# Minibinder variants against ribosome hibernation promoting factor

The target is ribosome hibernation promoting factor from the Bacteroidota/Chlorobiota group.

Target sequence: MKINITSRHFKANDTLQEYVKGKLEDLSKYDEAILHADVILSFEDSANSVQRCEIILKLRDKTLTAKEDSDDFNKSVDMAVEKIETQVHKYKDKHKTEKYSDKDVYKTI

Starting binder sequence: DEALKEMLDEISELLQNMQLELGRPINKPMYRYVKIVEKYENDPPRMLREIRRLFRRLLREVPDVPEKFKEKFDQIMNDYEASQ

Predicted complex (target, then binder):
């Protein structure tokens, strides 16, 4: 899986980059159909120091997205990855259902 | 323009490494830095003044910052100014 990390108006240090890559590489265990991931890191909200992680995960025929905010990039990355994992599982279940549906309709042995 | 990008990358890394060594977030300084870069991207002389002001404020607000970070900040800023 190809991982691209963009940090808006700052450069993420090696520790942060390695954390993001490690969490996203864990996703590749679930589906070899994952083509690449774009991760966008930014500081948002002038009232407090909101640290946003947005993940855009590209599959063969679908794009999955998650966006999470917290006071710490590692936490935001964790939450965004969790949200993406849920969507990946849902995508895989749809693919299983499609295979099942095709066989059921024709009922060939 | 490339010298400015290199300086900003080094300041970004310095602030993040300072946070790691302190063992606690410095979220307000990090947010201030990002807003300075965003606001003054077309006015480098003003951006530099605001970054220096931010770092002085940081040293007042966080008195246990190791001296090596002040030395590194001065080095980064001096190297950029020498390249101009």
């Amino acid at each position: 899986m190809k991982i691209n990390i963009t940090s808006r108006h700052f450069k993420a240090n090696d520790t942060l980059q390695e954390y993001v890559k490690g969490k996203l590489e864990d996703l590749s265990k679930y589906d070899e159909a994952i083509l690449h991931a774009d991760v966008i890191l930014s500081f948002e909200d002038s009232a407090n120091s909101v640290q946003r992680c947005e993940i855009i995960l590209k599959l063969r025929d679908k794009t999955l997205t998650a966006k999470e905010d917290s006071d710490d990039f590692n936490k935001s990355v964790d939450m965004a990855v969790e949200k993406i994992e849920t969507q990946v599982h849902k995508y895989k279940d749809k693919h299983k259902t499609e295979k099942y549906s095709d066989k059921d309709v024709y009922k060939t042995i | 323009d490339e010298a400015l990008k290199e300086m900003l990358d080094e300041i970004s890394e310095l602030l993040q490494n300072m946070q790691l060594e302190l063992g606690r977030p410095i979220n307000k300084p990090m947010y201030r830095y990002v807003k300075i870069v965003e606001k003054y991207e077309n006015d480098p002389p003003r951006m530099l003044r605001e970054i220096r002001r931010l770092f002085r404020r940081l040293l007042r607000e966080v008195p246990d910052v190791p001296e090596k970070f002040k030395e590194k900040f001065d080095q980064i800023m001096n190297d950029y100014e020498a390249s101009q």

All structures and outcomes described here come from computation, and none has been measured.

## K28S and Y33I

With K28S and Y33I, the predicted affinity of the binder falls sharply. In the starting design, binder K28 grazes target S49, and binder Y33 grazes target H9 and F10. The variant has no reliably modelled complex, and such light contacts do not explain so large a loss. The starting design remains the parent sequence, the best so far and the basis for further changes.

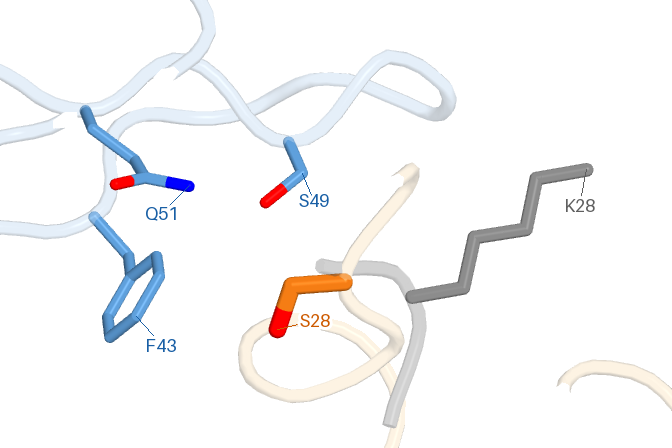
K28S near target F43, S49 and Q51, with the old side chain gray, the new one orange and target residues blue. Only one of the repeated predictions is pictured each time, with dashes for its possible hydrogen bonds; the text counts only contacts that most of the models share.

## D9W and E41N

With D9W and E41N, the binder is expected to bind far less avidly. In the parent sequence, D9 on helix 1 rests against target K11, and loop residue E41 brushes target H9. The variant cannot be placed with confidence. Losing an acid beside a lysine may contribute, but neither change is tested alone, and both are dropped.

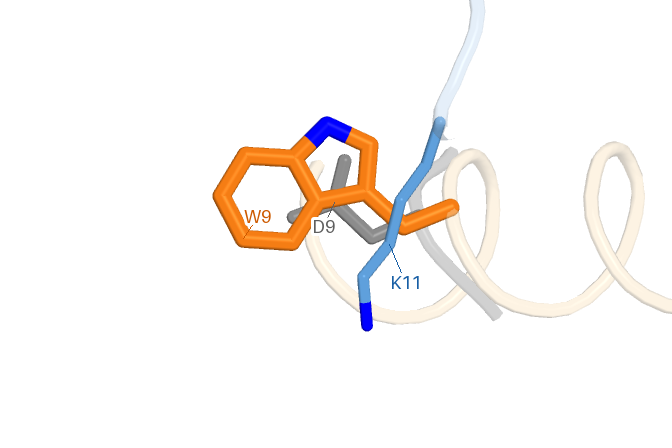
D9W beside target K11.

## V34A and K35R

The V34A and K35R design is classified as affinity-enhancing in the prediction. On binder helix 2, V34 sits against target H9, F10 and F43, whereas A34 only skims R8 and H9. Binder R35 just reaches H9, where K35 has no steady contact.

Elsewhere, binder Q19 gains a hydrogen bond to target Q51 and binder Y33 settles against target F10, while binder N17, L20 and Y31 lose contacts with target N13, T15 and S46, respectively. The gain may reflect this wider rearrangement. This design becomes the parent sequence.

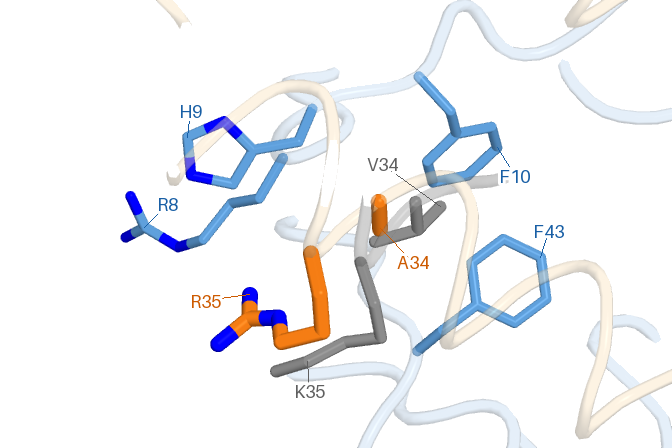
V34A and K35R with target R8, H9, F10 and F43.

## E13V, Q19G and A34V

Carrying E13V, Q19G and A34V, the design is predicted to be a stronger binder than the parent sequence. Binder V13 lies against target K11 and N13, whereas E13 has no steady contact in that parent. Restored V34 again meets target H9, F10 and F43, and G19 gives up the bond to target Q51.

Binder N17 and L20 regain target N13 and T15, and binder M30 reaches target F10, although binder S12 and N27 lose some contacts. Fuller nonpolar packing plausibly outweighs these losses. All three changes carry forward, alongside K35R.

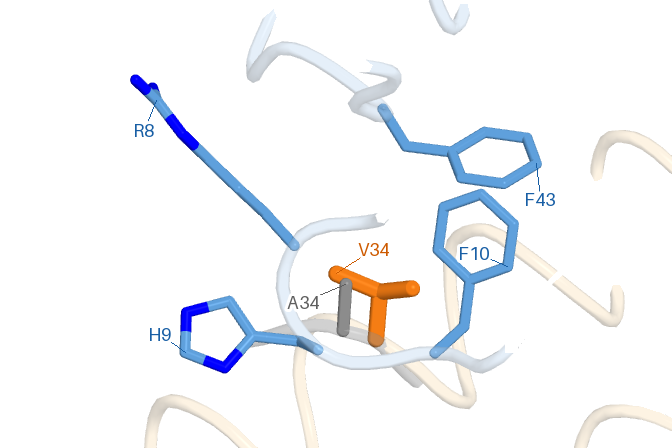
A34V with target R8, H9, F10 and F43.

## R24K and I26L

For the R24K and I26L design, the computed verdict is beneficial. Both changes are conservative and lie in a binder loop, with no lasting target contact before or after, so the contacts do not explain the gain. This design becomes the parent sequence.

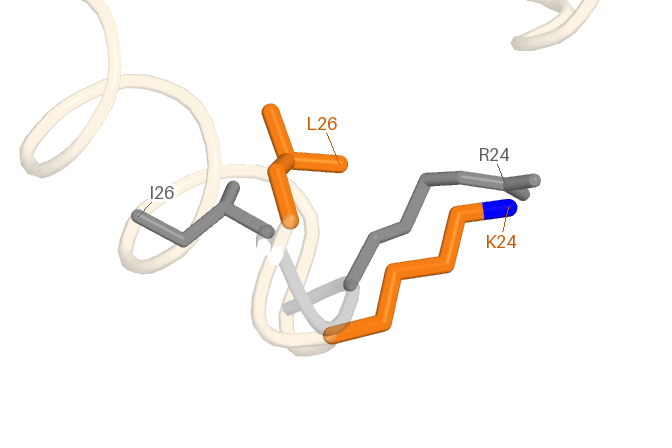
R24K and I26L, with no target residue near enough to draw.

## D9Y and N27L

If we introduce D9Y and N27L, we see much looser predicted binding. On binder helix 2, N27 hydrogen bonds to target Q51 and the backbone of D71. Leucine's side chain cannot form these bonds and only grazes both residues. Binder Y9 keeps contact with target K11 and adds F10, but lacks the negative charge. Either polar loss could be responsible, and the parent sequence stands.

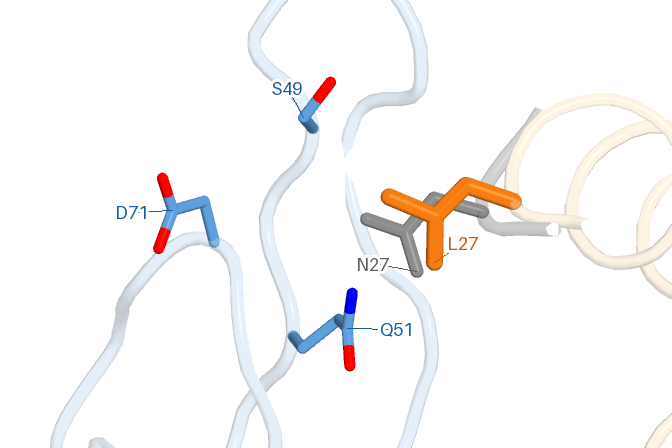
N27L with target S49, Q51 and D71.

## N17Q, V34I and E38R

With N17Q, V34I and E38R, modelled affinity drops steeply. Binder Q17 loses the hydrogen bond that N17 makes to target N13. Binder I34 still meets target H9, F10 and F43, and binder R38 still meets H9. The lost bond, added bulk or reversed charge may each be costly, despite new contacts from binder N27 and Y31. None of the changes is kept.

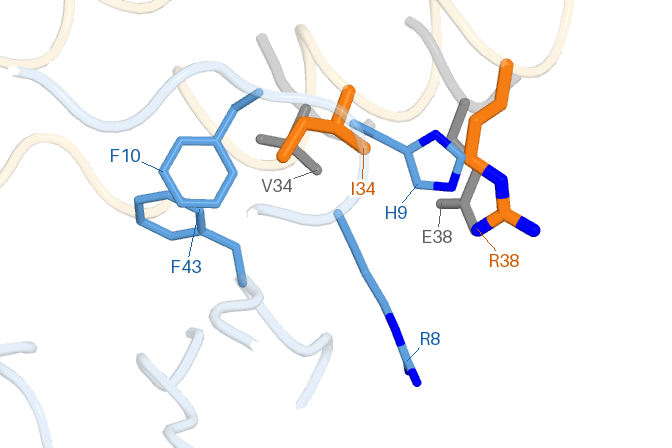
V34I and E38R with target R8, H9, F10 and F43.

## Q16Y and E38T

With Q16Y and E38T, the binder may well bind much less avidly, according to the prediction. Binder Q16 fits against target F10, A12 and N13 and hydrogen bonds to the backbone of K11 and N13. Tyrosine touches target N13, F43 and F73 but makes neither bond, suggesting that an amide suits this target loop better than a bulky ring.

Binder T38 gains a hydrogen bond to target H9, while binder V13, L20 and Y31 lose packing against target N13, T15 and F43. The parent sequence is retained.

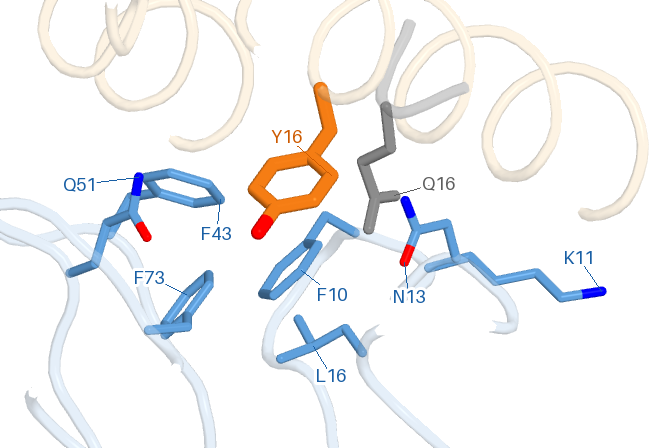
Q16Y among target residues including F10, K11, N13, F43 and F73.

## S12W, N27S and V37P

The S12W, N27S and V37P design is computed to be strongly affinity-reducing. In the parent sequence, S12 touches target F10 and bonds to the K11 backbone, binder N27 bonds to target Q51 and D71, and binder V37 leans on target H9. No dependable binding arrangement emerges for the variant. Tryptophan may crowd the target loop, serine may fall short of asparagine's partners, and proline may disrupt helix 2. All are discarded.

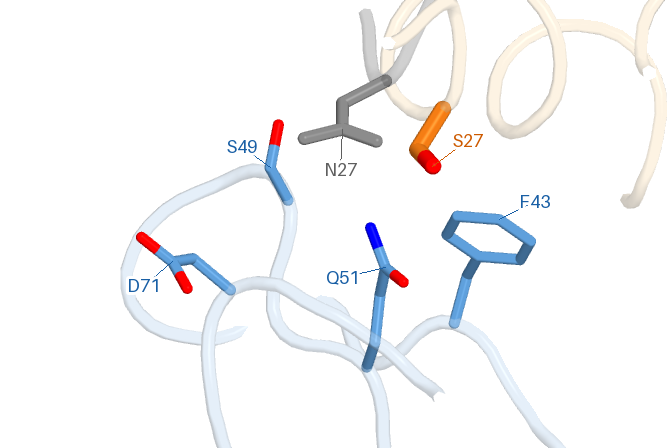
N27S laid onto the parent sequence's pose, with target F43, S49, Q51 and D71.

## N27S and V34E

Carrying N27S and V34E, the design is expected to be a far weaker binder than the parent sequence, which stays in place. Its position on the target is uncertain. Glutamate would put a charge where binder V34 meets target H9, F10 and F43, a likely penalty beside nonpolar rings. Shortening binder N27 again puts its hydrogen bonds at risk.

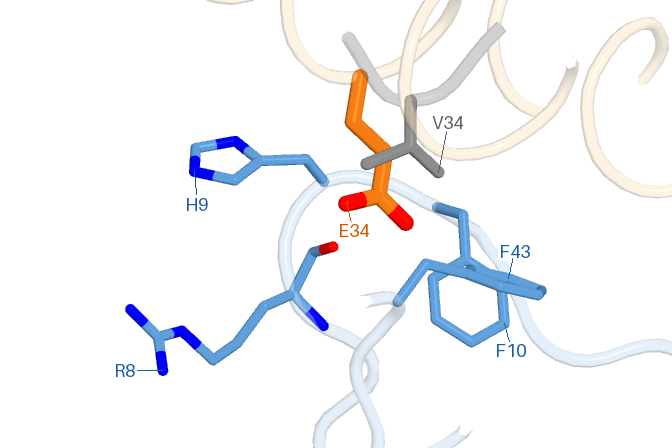
V34E with target R8, H9, F10 and F43.

## V13E and L20D

For V13E and L20D, the predicted effect is inconsequential. Binder E13 keeps valine's contacts with target K11 and N13 and adds a salt bridge to K11, but lies near the like charge of target D14. Binder D20 trades packing on target T15 for hydrogen bonds to N13 and T15. Gains and costs may cancel, and the parent sequence is unchanged.

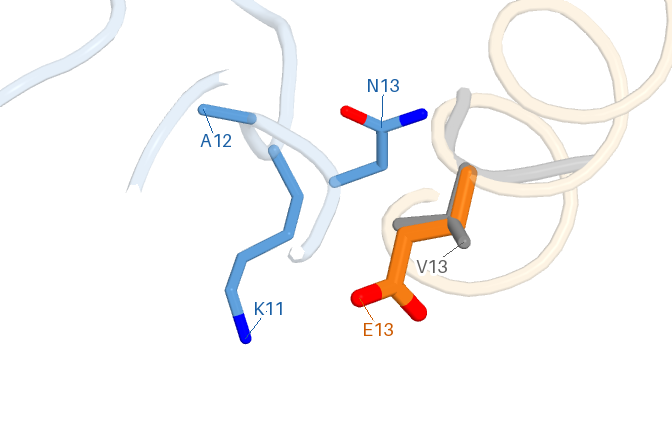
V13E with target K11, A12 and N13.

## P45R and M47L

If we introduce P45R and M47L, predicted binding holds about steady. Both positions lie on binder helix 3 and make no persistent target contact in either design, which is consistent with this result. Neither change carries forward.

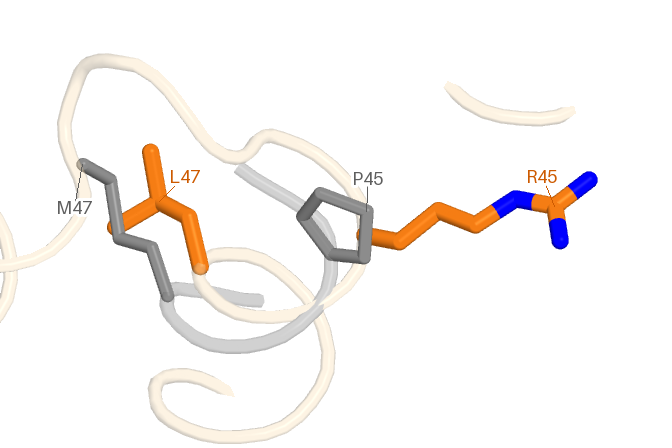
P45R and M47L, with no target residue near enough to draw.

## D9A and E38L

With D9A and E38L, computed affinity falls substantially. Binder A9 and L38 still touch target K11 and H9, respectively, but both acids are gone. Binder Y31 also loses target F43, and binder V34 loses target F10. Charge complementarity with this basic loop may therefore matter beyond simple contact. The parent sequence stands.

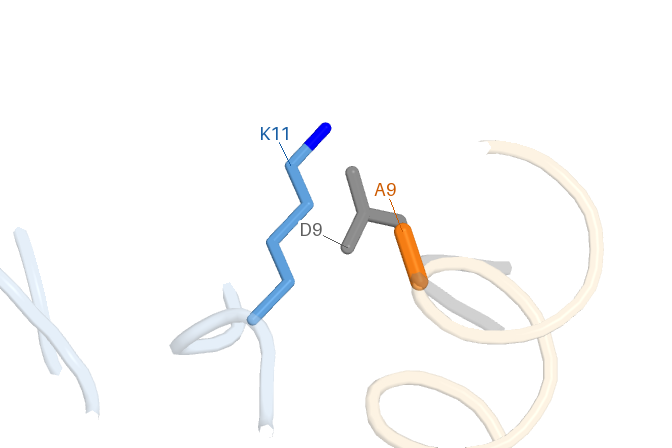
D9A beside target K11.

## V13H and Y31H

With V13H and Y31H, the binder is predicted to bind less avidly. Binder Y31 lies against target F43 and D45 and hydrogen bonds to D45, whereas the shorter histidine retains only F43. Binder H13 keeps target K11 and N13 and adds a bond to the A12 backbone. Losing target D45 may outweigh that addition. Neither change is kept.

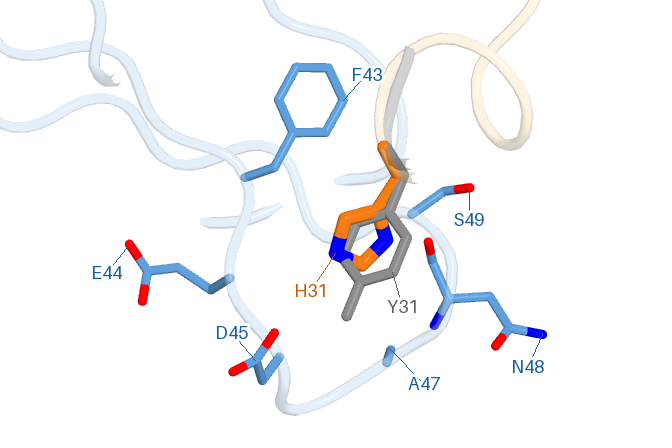
Y31H among target residues including F43, E44 and D45.

## Q16S and M30V

The prediction classifies the Q16S and M30V design as strongly affinity-reducing. No trustworthy complex is obtained, but both new side chains are shorter. Serine probably cannot reach the target K11 and N13 backbone as binder Q16 does, and valine may not span target F10 and F43 as binder M30 does. The parent sequence is retained.

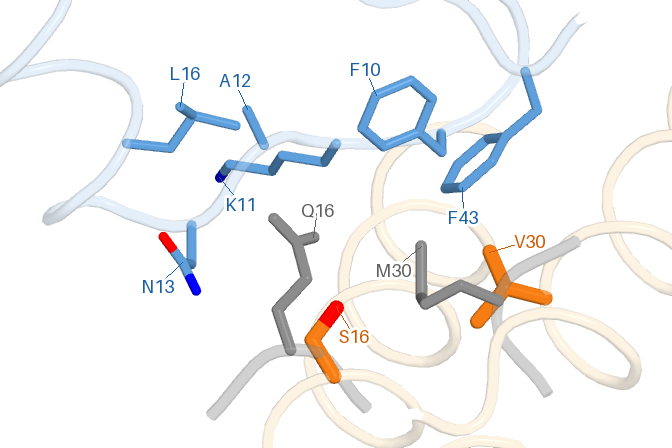
Q16S and M30V with target F10, K11, A12, N13, L16 and F43.

## S12G and V34S

Carrying S12G and V34S, the design is modelled as a much weaker binder than the parent sequence. Binder G12 loses serine's contact with target F10 and its bond to the K11 backbone, and may also loosen helix 1. The small, polar binder S34 keeps target H9 but loses F10 and F43. Either loss could explain the decline, and both changes are dropped.

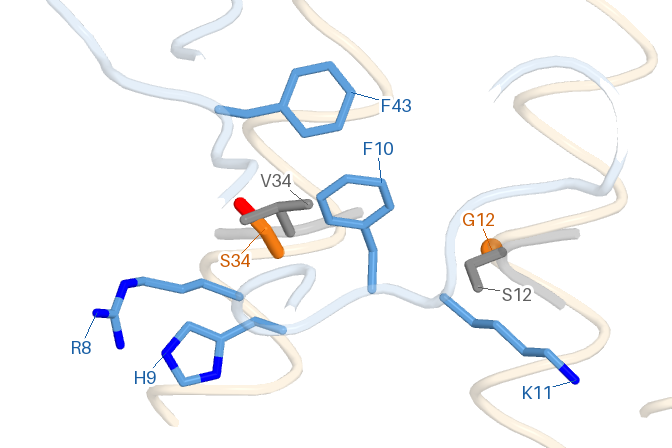
V34S and S12G with target R8, H9, F10, K11 and F43.

## Final design and target preferences

The best design overall is the one produced by R24K and I26L. It differs from the start by E13V, Q19G, R24K, I26L and K35R, ranks far above it in predicted binding, and has a confidently modelled interface.

Final sequence: DEALKEMLDEISVLLQNMGLELGKPLNKPMYRYVRIVEKYENDPPRMLREIRRLFRRLLREVPDVPEKFKEKFDQIMNDYEASQ

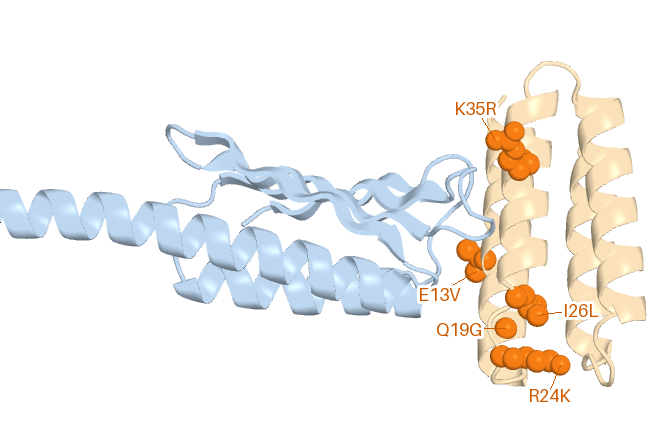
The final complex, with the target pale blue, the binder pale orange and side chains that differ from the start as orange spheres.

The predictions favor a binder whose first two helices cover target F10 and F43 and surround them with polar contacts. Because every design combines changes, preferences at single positions are inferences.

On helix 1, they favor acidic D9 beside target K11, small polar S12 and the Q16 amide bonding to the target loop's backbone, and N17 bonding to target N13. Binder positions 13 and 20 accept either valine and leucine or a pair of acids.

On helix 2, they favor the N27 amide for target Q51 and D71, nonpolar M30 and V34 against the target phenylalanines, and Y31 reaching target F43 and D45. Binder V37 and acidic E38 sit against target H9. Alanine is also tolerated at binder position 34, at least alongside K35R.

The predictions disfavor designs that remove the acids at binder positions 9 and 38, replace the hydrogen-bonding side chains at 12, 16, 17, 27 or 31, place a polar or charged residue at 34, or put proline into helix 2.